# Reading a nanobody interface, mutation by mutation

The target is antibiotic biosynthesis monooxygenase from Pseudomonadota.

Target sequence: MITEIAEFKIRPEDRTAFLEAINRAAVAFLAKSEGYLGHSIYASQESPGRVVLQVRWASLEAHTVGFRQSPAFAQWREVIGPFFQSPPNVEHFDDVTAP

Starting nanobody, numbered sequentially along the chain: QWQLVESGGGLVQAGGSLRLSCTASGRTFDTGAIGWYRQTAGNEREWVAFITFRLLAFYADSVKGRFTISRDNAKNTVYLQMNSLKPEDTAVYYCARILFGLEDDEVYYYWGQGTPVTVSS

Predicted starting complex, target first:
Amino acid sequence: MITEIAEFKIRPEDRTAFLEAINRAAVAFLAKSEGYLGHSIYASQESPGRVVLQVRWASLEAHTVGFRQSPAFAQWREVIGPFFQSPPNVEHFDDVTAP
Amino acid sequence: QWQLVESGGGLVQAGGSLRLSCTASGRTFDTGAIGWYRQTAGNEREWVAFITFRLLAFYADSVKGRFTISRDNAKNTVYLQMNSLKPEDTAVYYCARILFGLEDDEVYYYWGQGTPVTVSS
């Protein structure tokens, strides 16, 4: 299991529209991917133009090959991409939280 | 090479309606999103609405509930129906095609010439 964390920068005035768009795209395209285990979307309290997406995947390849190289990813980009003010910052993490 | 041509702008009284059209010459809309933007003098272009290839529509808060974007693939045309117009909607309205390259950060905008809309009180 691997955790993807993606940070998006958007115009603050587009925040409500972006949150609607990313939530709809997550249900329509992200959540249907093989190896998807769940996601959370966080809107910053301090910075209205900063949004973070956390996705749990069964494996790194489920994200980087399965989703990223699928038609669903193209549709995902079409919905959320028009909002971006800069390239998203995307990294993958092991969960090292003590039991 | 194709071009976007906007039409339907003009003068209208507050509370009135206009329908803007955006037609691509020489090509069908085949991928990407099509959007409407507007600009007043001395300001950056403001996003208004966009519609995806698969007909998902999204709106700026300032126009939500008053404007409707739609797409007619047979006519290669995207429409913006603007109802309950306010003086604050006065601007030049631009149609834009939004395309995505191979790299994650490759987003391209192709603009029409603009159509003026004036809403008088």

All structures and binding outcomes here are computed predictions, not measurements.

## Step 1

Q: The starting nanobody is our first template, the best design so far. How does it respond to R54S and L56V in CDR2, with G101L in CDR3?

A: The mutations are predicted to diminish binding. In the template, R54 hydrogen-bonds to and rests against target Q75, L56 lies on target F29, and the G101 backbone bonds to target R77. The variant cannot be placed reliably, so its contacts are unknown, though the shorter CDR2 side chains may fall short of their partners. The template stays.

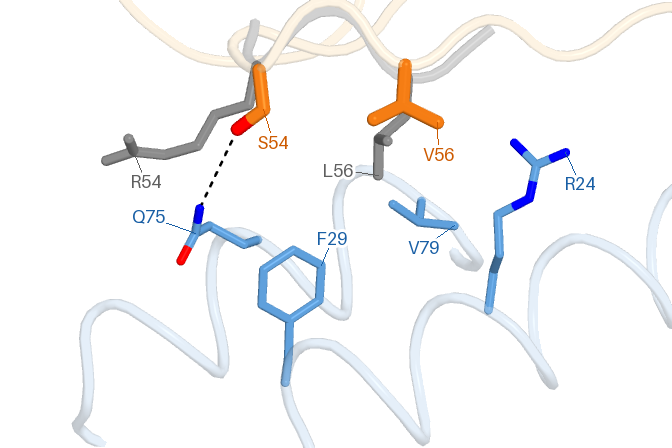
R54S and L56V near target R24, F29, Q75 and V79, with old side chains gray, new ones orange and target residues blue. Here and below, any dashes link polar atoms that lie close in one sampled model; the description keeps to bonds found in a majority of the models.

## Step 2

Q: What happens with F53Y in CDR2, plus E103R and E106D in CDR3?

A: The modelled interface deteriorates. Binder F53 and E103 make backbone hydrogen bonds to target E78 and R77, respectively, while binder E106 grazes R77. No dependable pose emerges for the variant. An arginine near the positive R77 could be repelled, but that effect cannot be separated from the other mutations. None is kept.

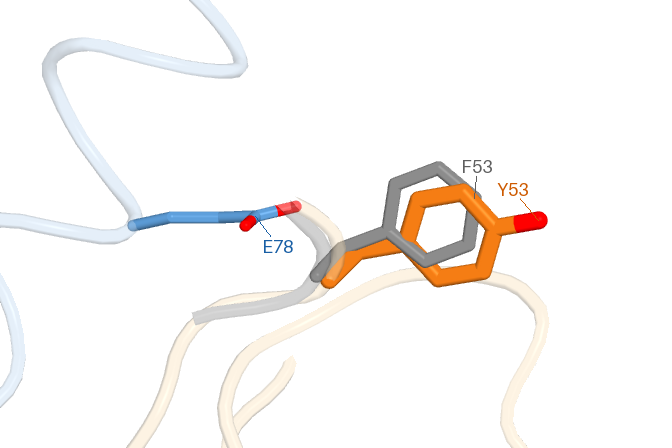
F53Y beside target E78.

## Step 3

Q: How does the nanobody fare with A33S, R54H and E106P, one in each CDR?

A: It is far less likely to bind, by the model, and the template stands. Beforehand, A33 and E106 only brush target E78 and R77, whereas R54 bonds to target Q75. The new arrangement is too uncertain to read. Histidine lacks arginine's reach and proline restricts the backbone, so either might contribute.

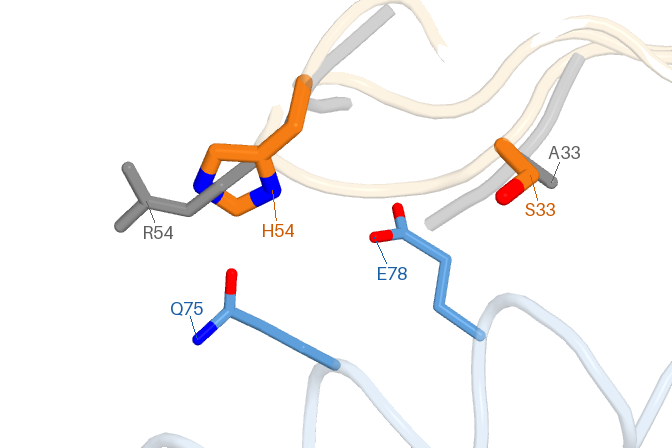
R54H and A33S with target Q75 and E78, the variant laid onto the template's pose.

## Step 4

Q: What if A33S in CDR1 is combined with G101D and D104G in CDR3?

A: This set is predicted to boost binding greatly, and it becomes the template. Where alanine hardly reached target E78, S33 hydrogen-bonds to that residue's backbone, a job suited to a small hydroxyl side chain.

CDR3 also changes partners. D101 has no lasting contact, giving up glycine's backbone bond to target R77. G104 only skims target R68 and R77, and the salt bridge to R68 passes from binder D104 to D105, which leaves target P87. The backbone bonds from binder A57 to target R24 and from binder E103 to target R77 disappear too. The serine bond and a rearranged loop plausibly outweigh these losses, but no single mutation can take the credit.

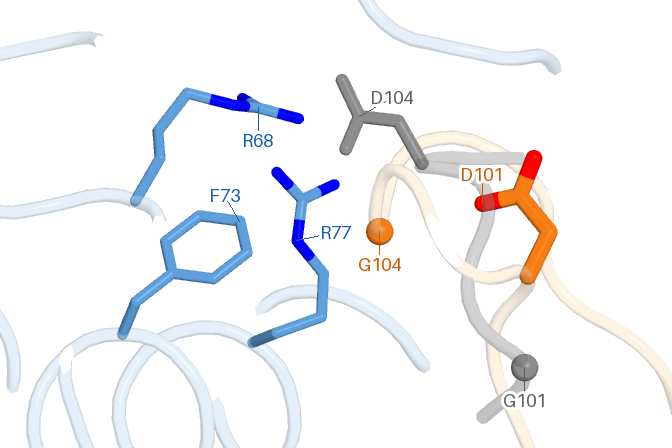
D104G and G101D near target R68, F73 and R77.

## Step 5

Q: On this template, what follows from I34R in CDR1, F53Y in CDR2 and G104D in CDR3?

A: The modelled interface deteriorates sharply, and the set is dropped. I34 has no regular target partner, F53 bonds through its backbone to target E78, and G104 sits lightly by target R68 and R77. Without a trustworthy new pose, we can only suggest causes: arginine may disturb the nanobody's own packing, or D104 may compete with binder D105 for R68.

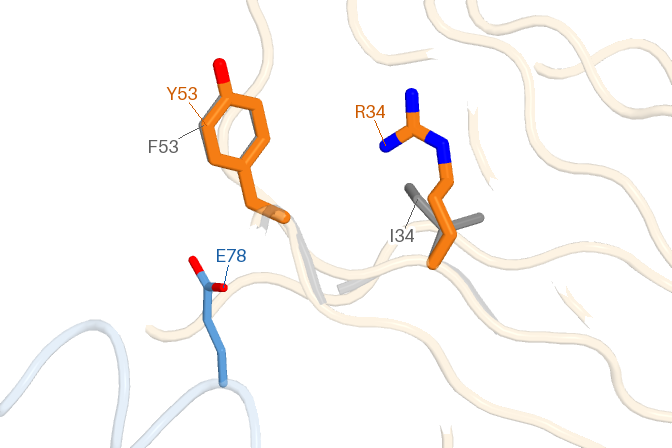
F53Y and I34R with target E78, the variant overlaid on the template's pose.

## Step 6

Q: What does F53S in CDR2 do on its own?

A: The modelled interface improves. Phenylalanine offered only a backbone hydrogen bond to target E78. Serine keeps it and adds side-chain hydrogen bonds to target Q75 and E78. The gain belongs to this mutation, probably because a small hydroxyl suits this polar stretch of helix better than an aromatic ring does. S53 joins the template.

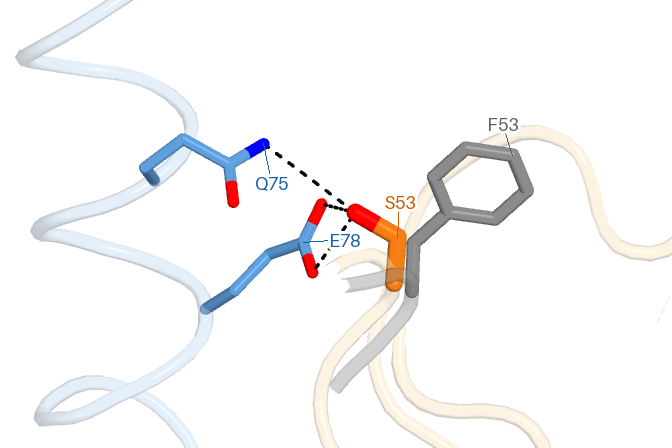
F53S beside target Q75 and E78.

## Step 7

Q: How do S53K and R54Y in CDR2 perform alongside F100W in CDR3?

A: Together they are predicted to diminish binding greatly. K53 keeps the backbone bond and leans on target E78, but loses serine's side-chain bonds. Y54 rests on target Q75, as R54 does in the template. W100 still covers target R77 and E78 while trading G81 for P82. Since much of the packing survives, the missing serine bonds are a reasonable suspect. The template is unchanged.

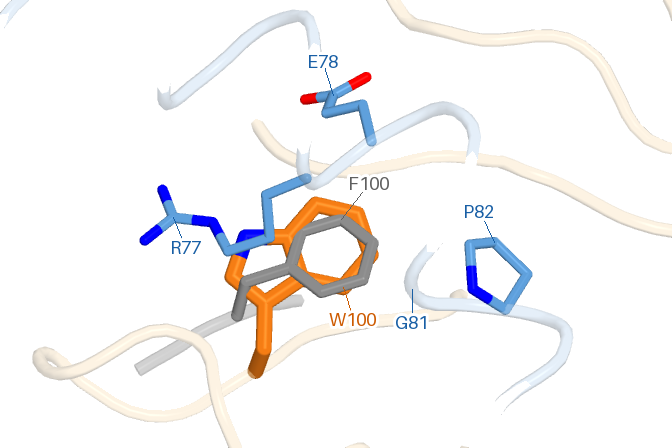
F100W against target R77, E78, G81 and P82.

## Step 8

Q: What is the effect of L102I in CDR3?

A: The variant is much less likely to bind, by the model. L102 just brushes target R77, and I102 has no persistent contact. Farther along the loop, binder V107 loses its packing against target G81. Isoleucine branches closer to the backbone, so it may alter the loop's shape and displace other residues. Leucine stays.

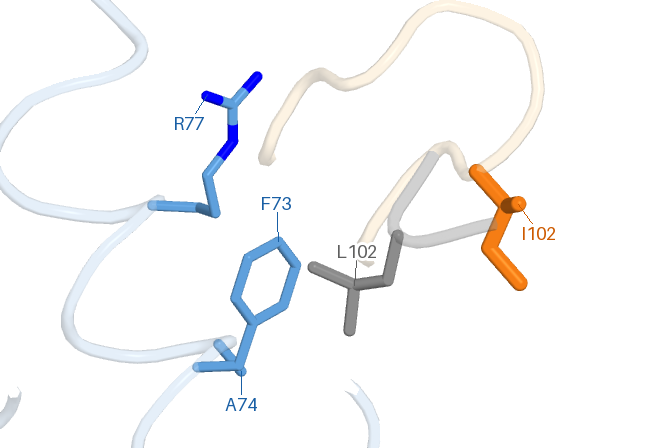
L102I near target F73, A74 and R77.

## Step 9

Q: And if the same position takes an aromatic ring, with L102Y?

A: Predicted binding diminishes steeply, so the template keeps L102. A faint contact with target R77 gives way to a faint one with target R68. So small an exchange does not explain so large an effect.

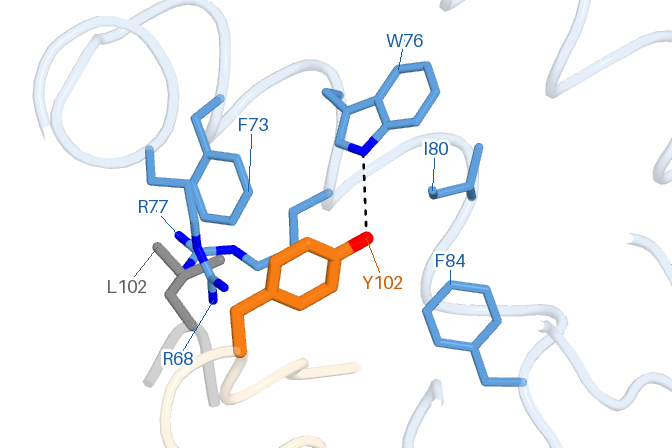
L102Y among target R68, F73, W76, R77, I80 and F84, with the old binder laid onto the new pose.

## Step 10

Q: Where do S33A and I34R in CDR1, with F100V in CDR3, leave the design?

A: They leave it less likely to bind, by the model. A33 cannot make serine's bond to the target E78 backbone, and neighbouring binder G32 loses its backbone bond to E78. R34, like isoleucine, finds no stable partner. F100 spans target R77, E78 and G81, whereas the smaller valine reaches only R77. Binder D105 gains packing on target P88, apparently too little to offset the losses around E78. We keep the template.

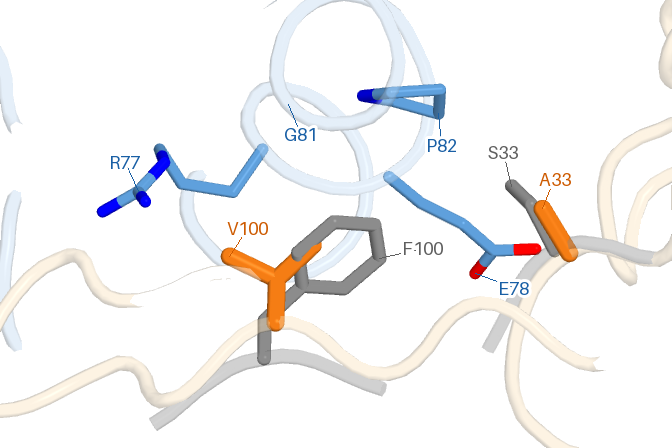
F100V and S33A with target R77, E78, G81 and P82.

## Step 11

Q: What comes of the single CDR2 mutation F58R?

A: The modelled interface deteriorates severely. F58 lies against target A21, R24 and V79, and the arginine variant has no reliable placement. A ring suits the nonpolar alanine and valine, while arginine would bring a positive charge onto that patch and close to R24. That mismatch is a likely cause, and F58 is retained.

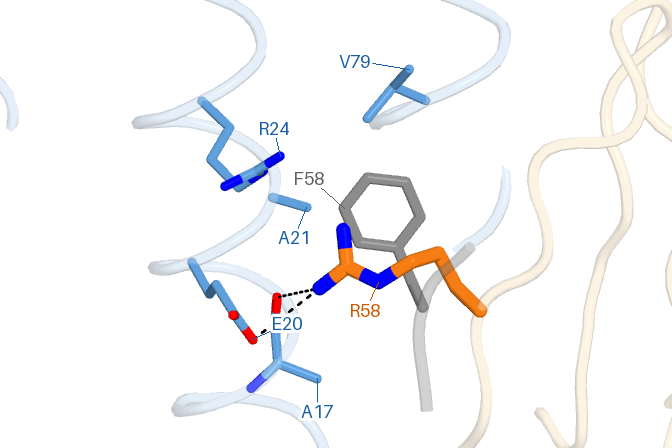
F58R near target A17, E20, A21, R24 and V79.

## Step 12

Q: How does the template take S53Y in CDR2, with F100I and Y109F in CDR3?

A: The combination is predicted to diminish binding greatly and is set aside. Y53 retains only the backbone bond to target E78. I100 touches target R77 but no longer covers E78 or G81. Lacking tyrosine's hydroxyl, F109 loses the hydrogen bond to the target P82 backbone and scarcely meets that residue. Each mutation removes something, so the cost may be shared.

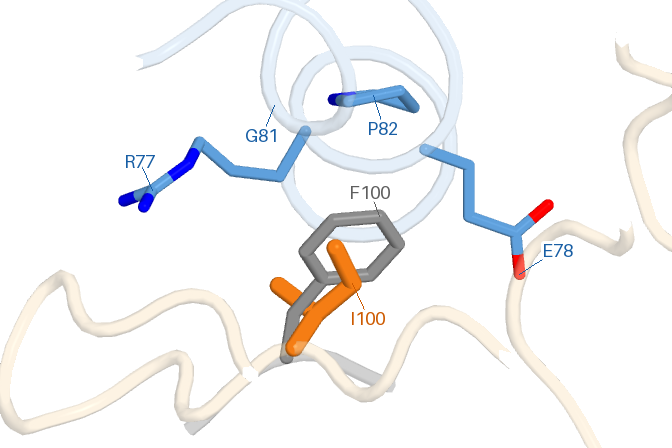
F100I beside target R77, E78, G81 and P82.

## Step 13

Q: What about R54K and F58L in CDR2, together with L102R in CDR3?

A: By the model, this variant is less likely to bind. K54 preserves the packing on target Q75, and R102 grazes target R77 as leucine does. L58 holds target A21 and gains F83 but releases R24 and V79, while binder L56 comes off target F29. The altered hydrophobic packing of CDR2 seems the likeliest cause. The template remains.

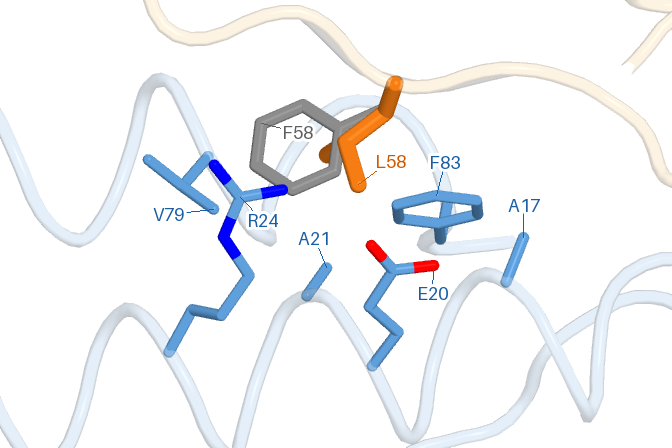
F58L among target A21, R24, V79 and F83.

## Step 14

Q: Does T31R in CDR1 change the prediction?

A: Yes, it is predicted to diminish binding, and T31 stays. Threonine and arginine both make only glancing contact with target E78, and no salt bridge appears. The contacts leave the decline unexplained, but they show that nearby opposite charges need not pair.

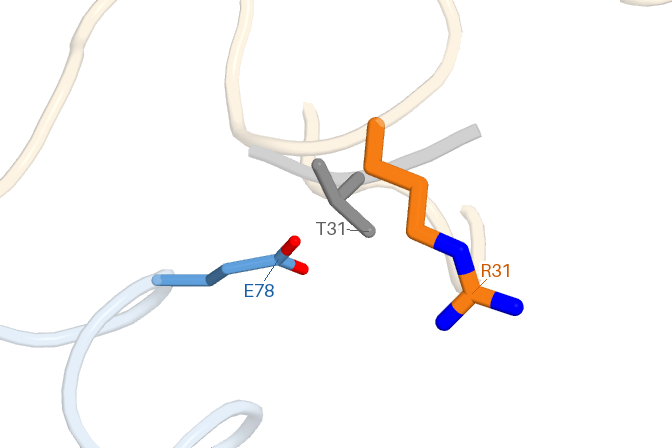
T31R beside target E78.

## Step 15

Q: What results from S53I and F58Y in CDR2, plus L102F in CDR3?

A: The modelled interface deteriorates greatly. I53 loses all of serine's hydrogen bonds and hardly reaches target E78. Y58 stays on target A21 and V79 but leaves R24, and binder T52 loses its packing on V79. F102, like leucine, only skims target R77. A branched nonpolar residue at the polar site may shift CDR2, though these mutations are not separated. None carries forward.

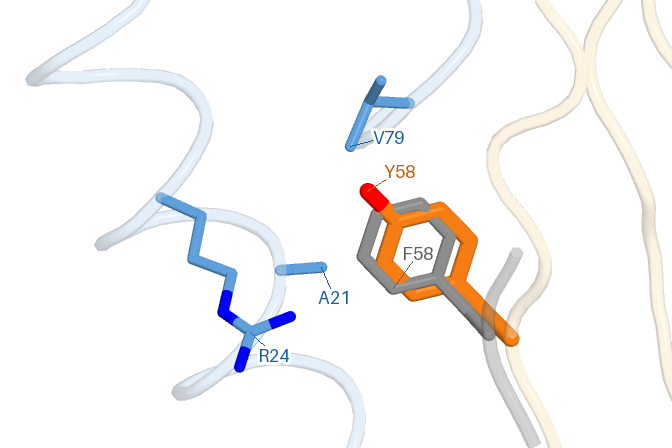
F58Y against target A21, R24 and V79.

## Step 16

Q: How does L102W in CDR3 compare with the template?

A: It is far less likely to bind, by the model, and is not adopted. Leucine's contact with target R77 is marginal, yet with tryptophan the complex has no convincing pose. Taken with L102I and L102Y, this suggests that leucine's shape matters to the loop in a way its direct contacts do not reveal.

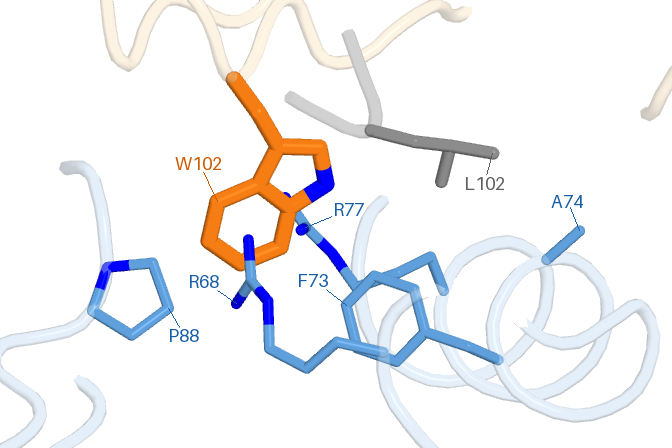
L102W near target R68, F73, A74, R77 and P88, the variant placed on the template's pose.

## Step 17

Q: Suppose S53T in CDR2 accompanies F100I and L102K in CDR3. What then?

A: Predicted binding diminishes sharply, and the template holds. The variant's position is uncertain, so we cannot tell whether threonine reproduces serine's bonds to target Q75 and E78, or whether lysine approaches target R77 as leucine does. I100 covered less of the target helix than F100 in step 12 and may do so here.

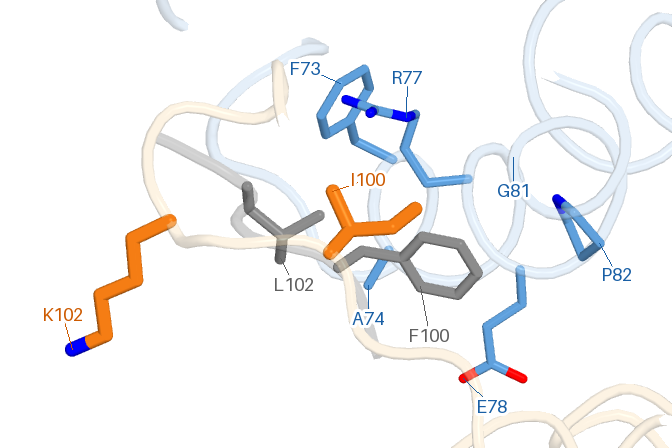
F100I and L102K with target F73, A74, R77, E78, G81 and P82, the variant superimposed on the template's pose.

## Step 18

Q: What do G32N in CDR1 and F100T and L102T in CDR3 do together?

A: They make the nanobody much less likely to bind, by the model. In the template, G32 bonds through its backbone to target E78, F100 covers target R77, E78 and G81, and L102 brushes R77. No credible pose shows what replaces these contacts. Asparagine may not suit glycine's backbone shape, and threonine offers less nonpolar surface than either residue it replaces. The set is dropped.

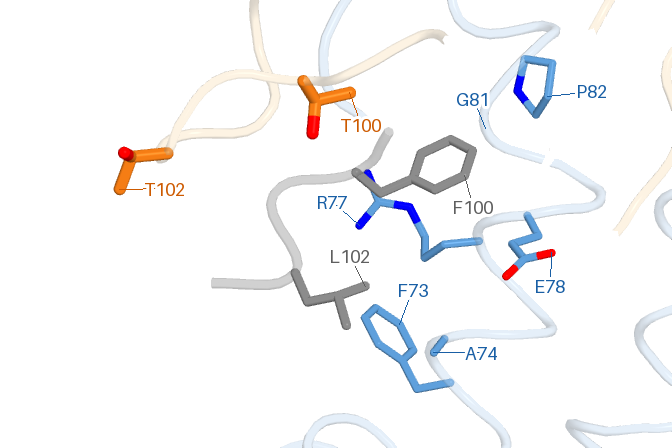
F100T and L102T near target F73, A74, R77, E78, G81 and P82, the variant laid onto the template's pose.

## Step 19

Q: What does F100Q in CDR3 do alone?

A: It is predicted to diminish binding greatly, so F100 stays. The ring lies across target R77, E78 and G81, and with glutamine the binder cannot be positioned with confidence. Glycine leaves an open spot on a helix, and a flat ring probably covers that spot and the neighbouring side-chain stems better than a flexible amide can.

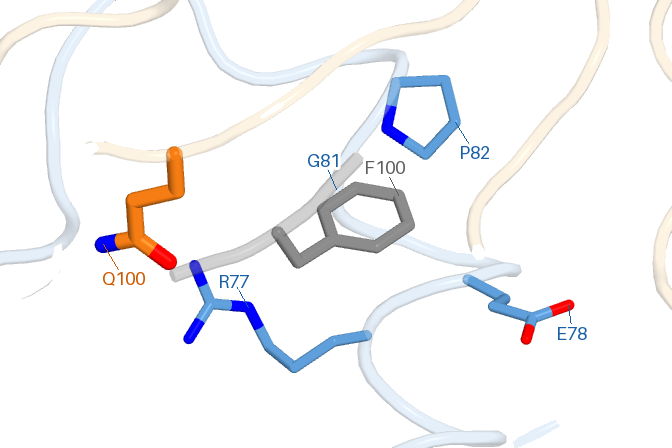
F100Q with target R77, E78, G81 and P82, the variant overlaid on the template's pose.

## What this target wants from a binder

The best design in the series is the template from step 6, carrying A33S, F53S, G101D and D104G. By the model, it is far more likely to bind than the start, and its interface is predicted with confidence.

Final sequence: QWQLVESGGGLVQAGGSLRLSCTASGRTFDTGSIGWYRQTAGNEREWVAFITSRLLAFYADSVKGRFTISRDNAKNTVYLQMNSLKPEDTAVYYCARILFDLEGDEVYYYWGQGTPVTVSS

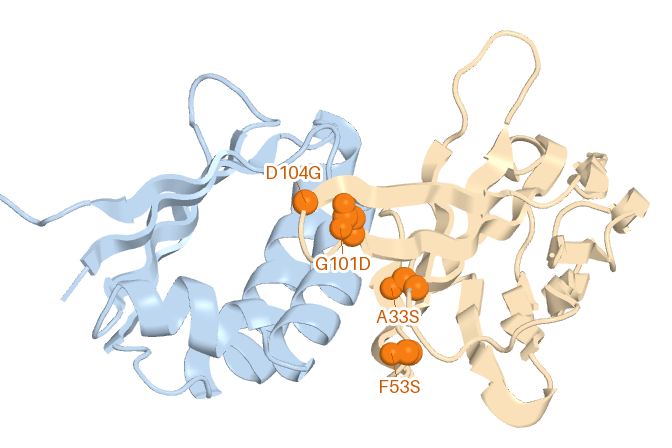
The whole final complex, with the target pale blue, the binder pale orange and side chains that differ from the start as orange spheres.

The predictions favor small residues that can hydrogen-bond around target Q75 and E78. Binder G32 uses its backbone, S33 reaches the E78 backbone, and S53 bonds to both target residues, with T52 and R54 packing alongside. Of these, only S53 has its benefit shown by a single mutation.

Beside this polar site, they favor aromatic and nonpolar side chains. Binder F58 covers target A21, R24 and V79, and binder F100 covers target R77, E78 and G81. Binder L56 meets target F29, while W47, F50, I98 and V107, which are never varied, extend the packing over the target surface around A17, P82 and F83. Salt bridges join binder K64 to target E20 and binder D105 to target R68, and binder Y109 bonds to the target P82 backbone.

In CDR3, the predictions favor keeping L102 despite its minimal contact, along with D101 and G104, whose benefit is seen only together with S33. They weigh against arginine at binder position 31 or 58, glutamine at 100, and isoleucine or a large aromatic at 102. On the less direct evidence of combined mutations, they also discourage bulky side chains at 53 and smaller substitutes for the ring at 100.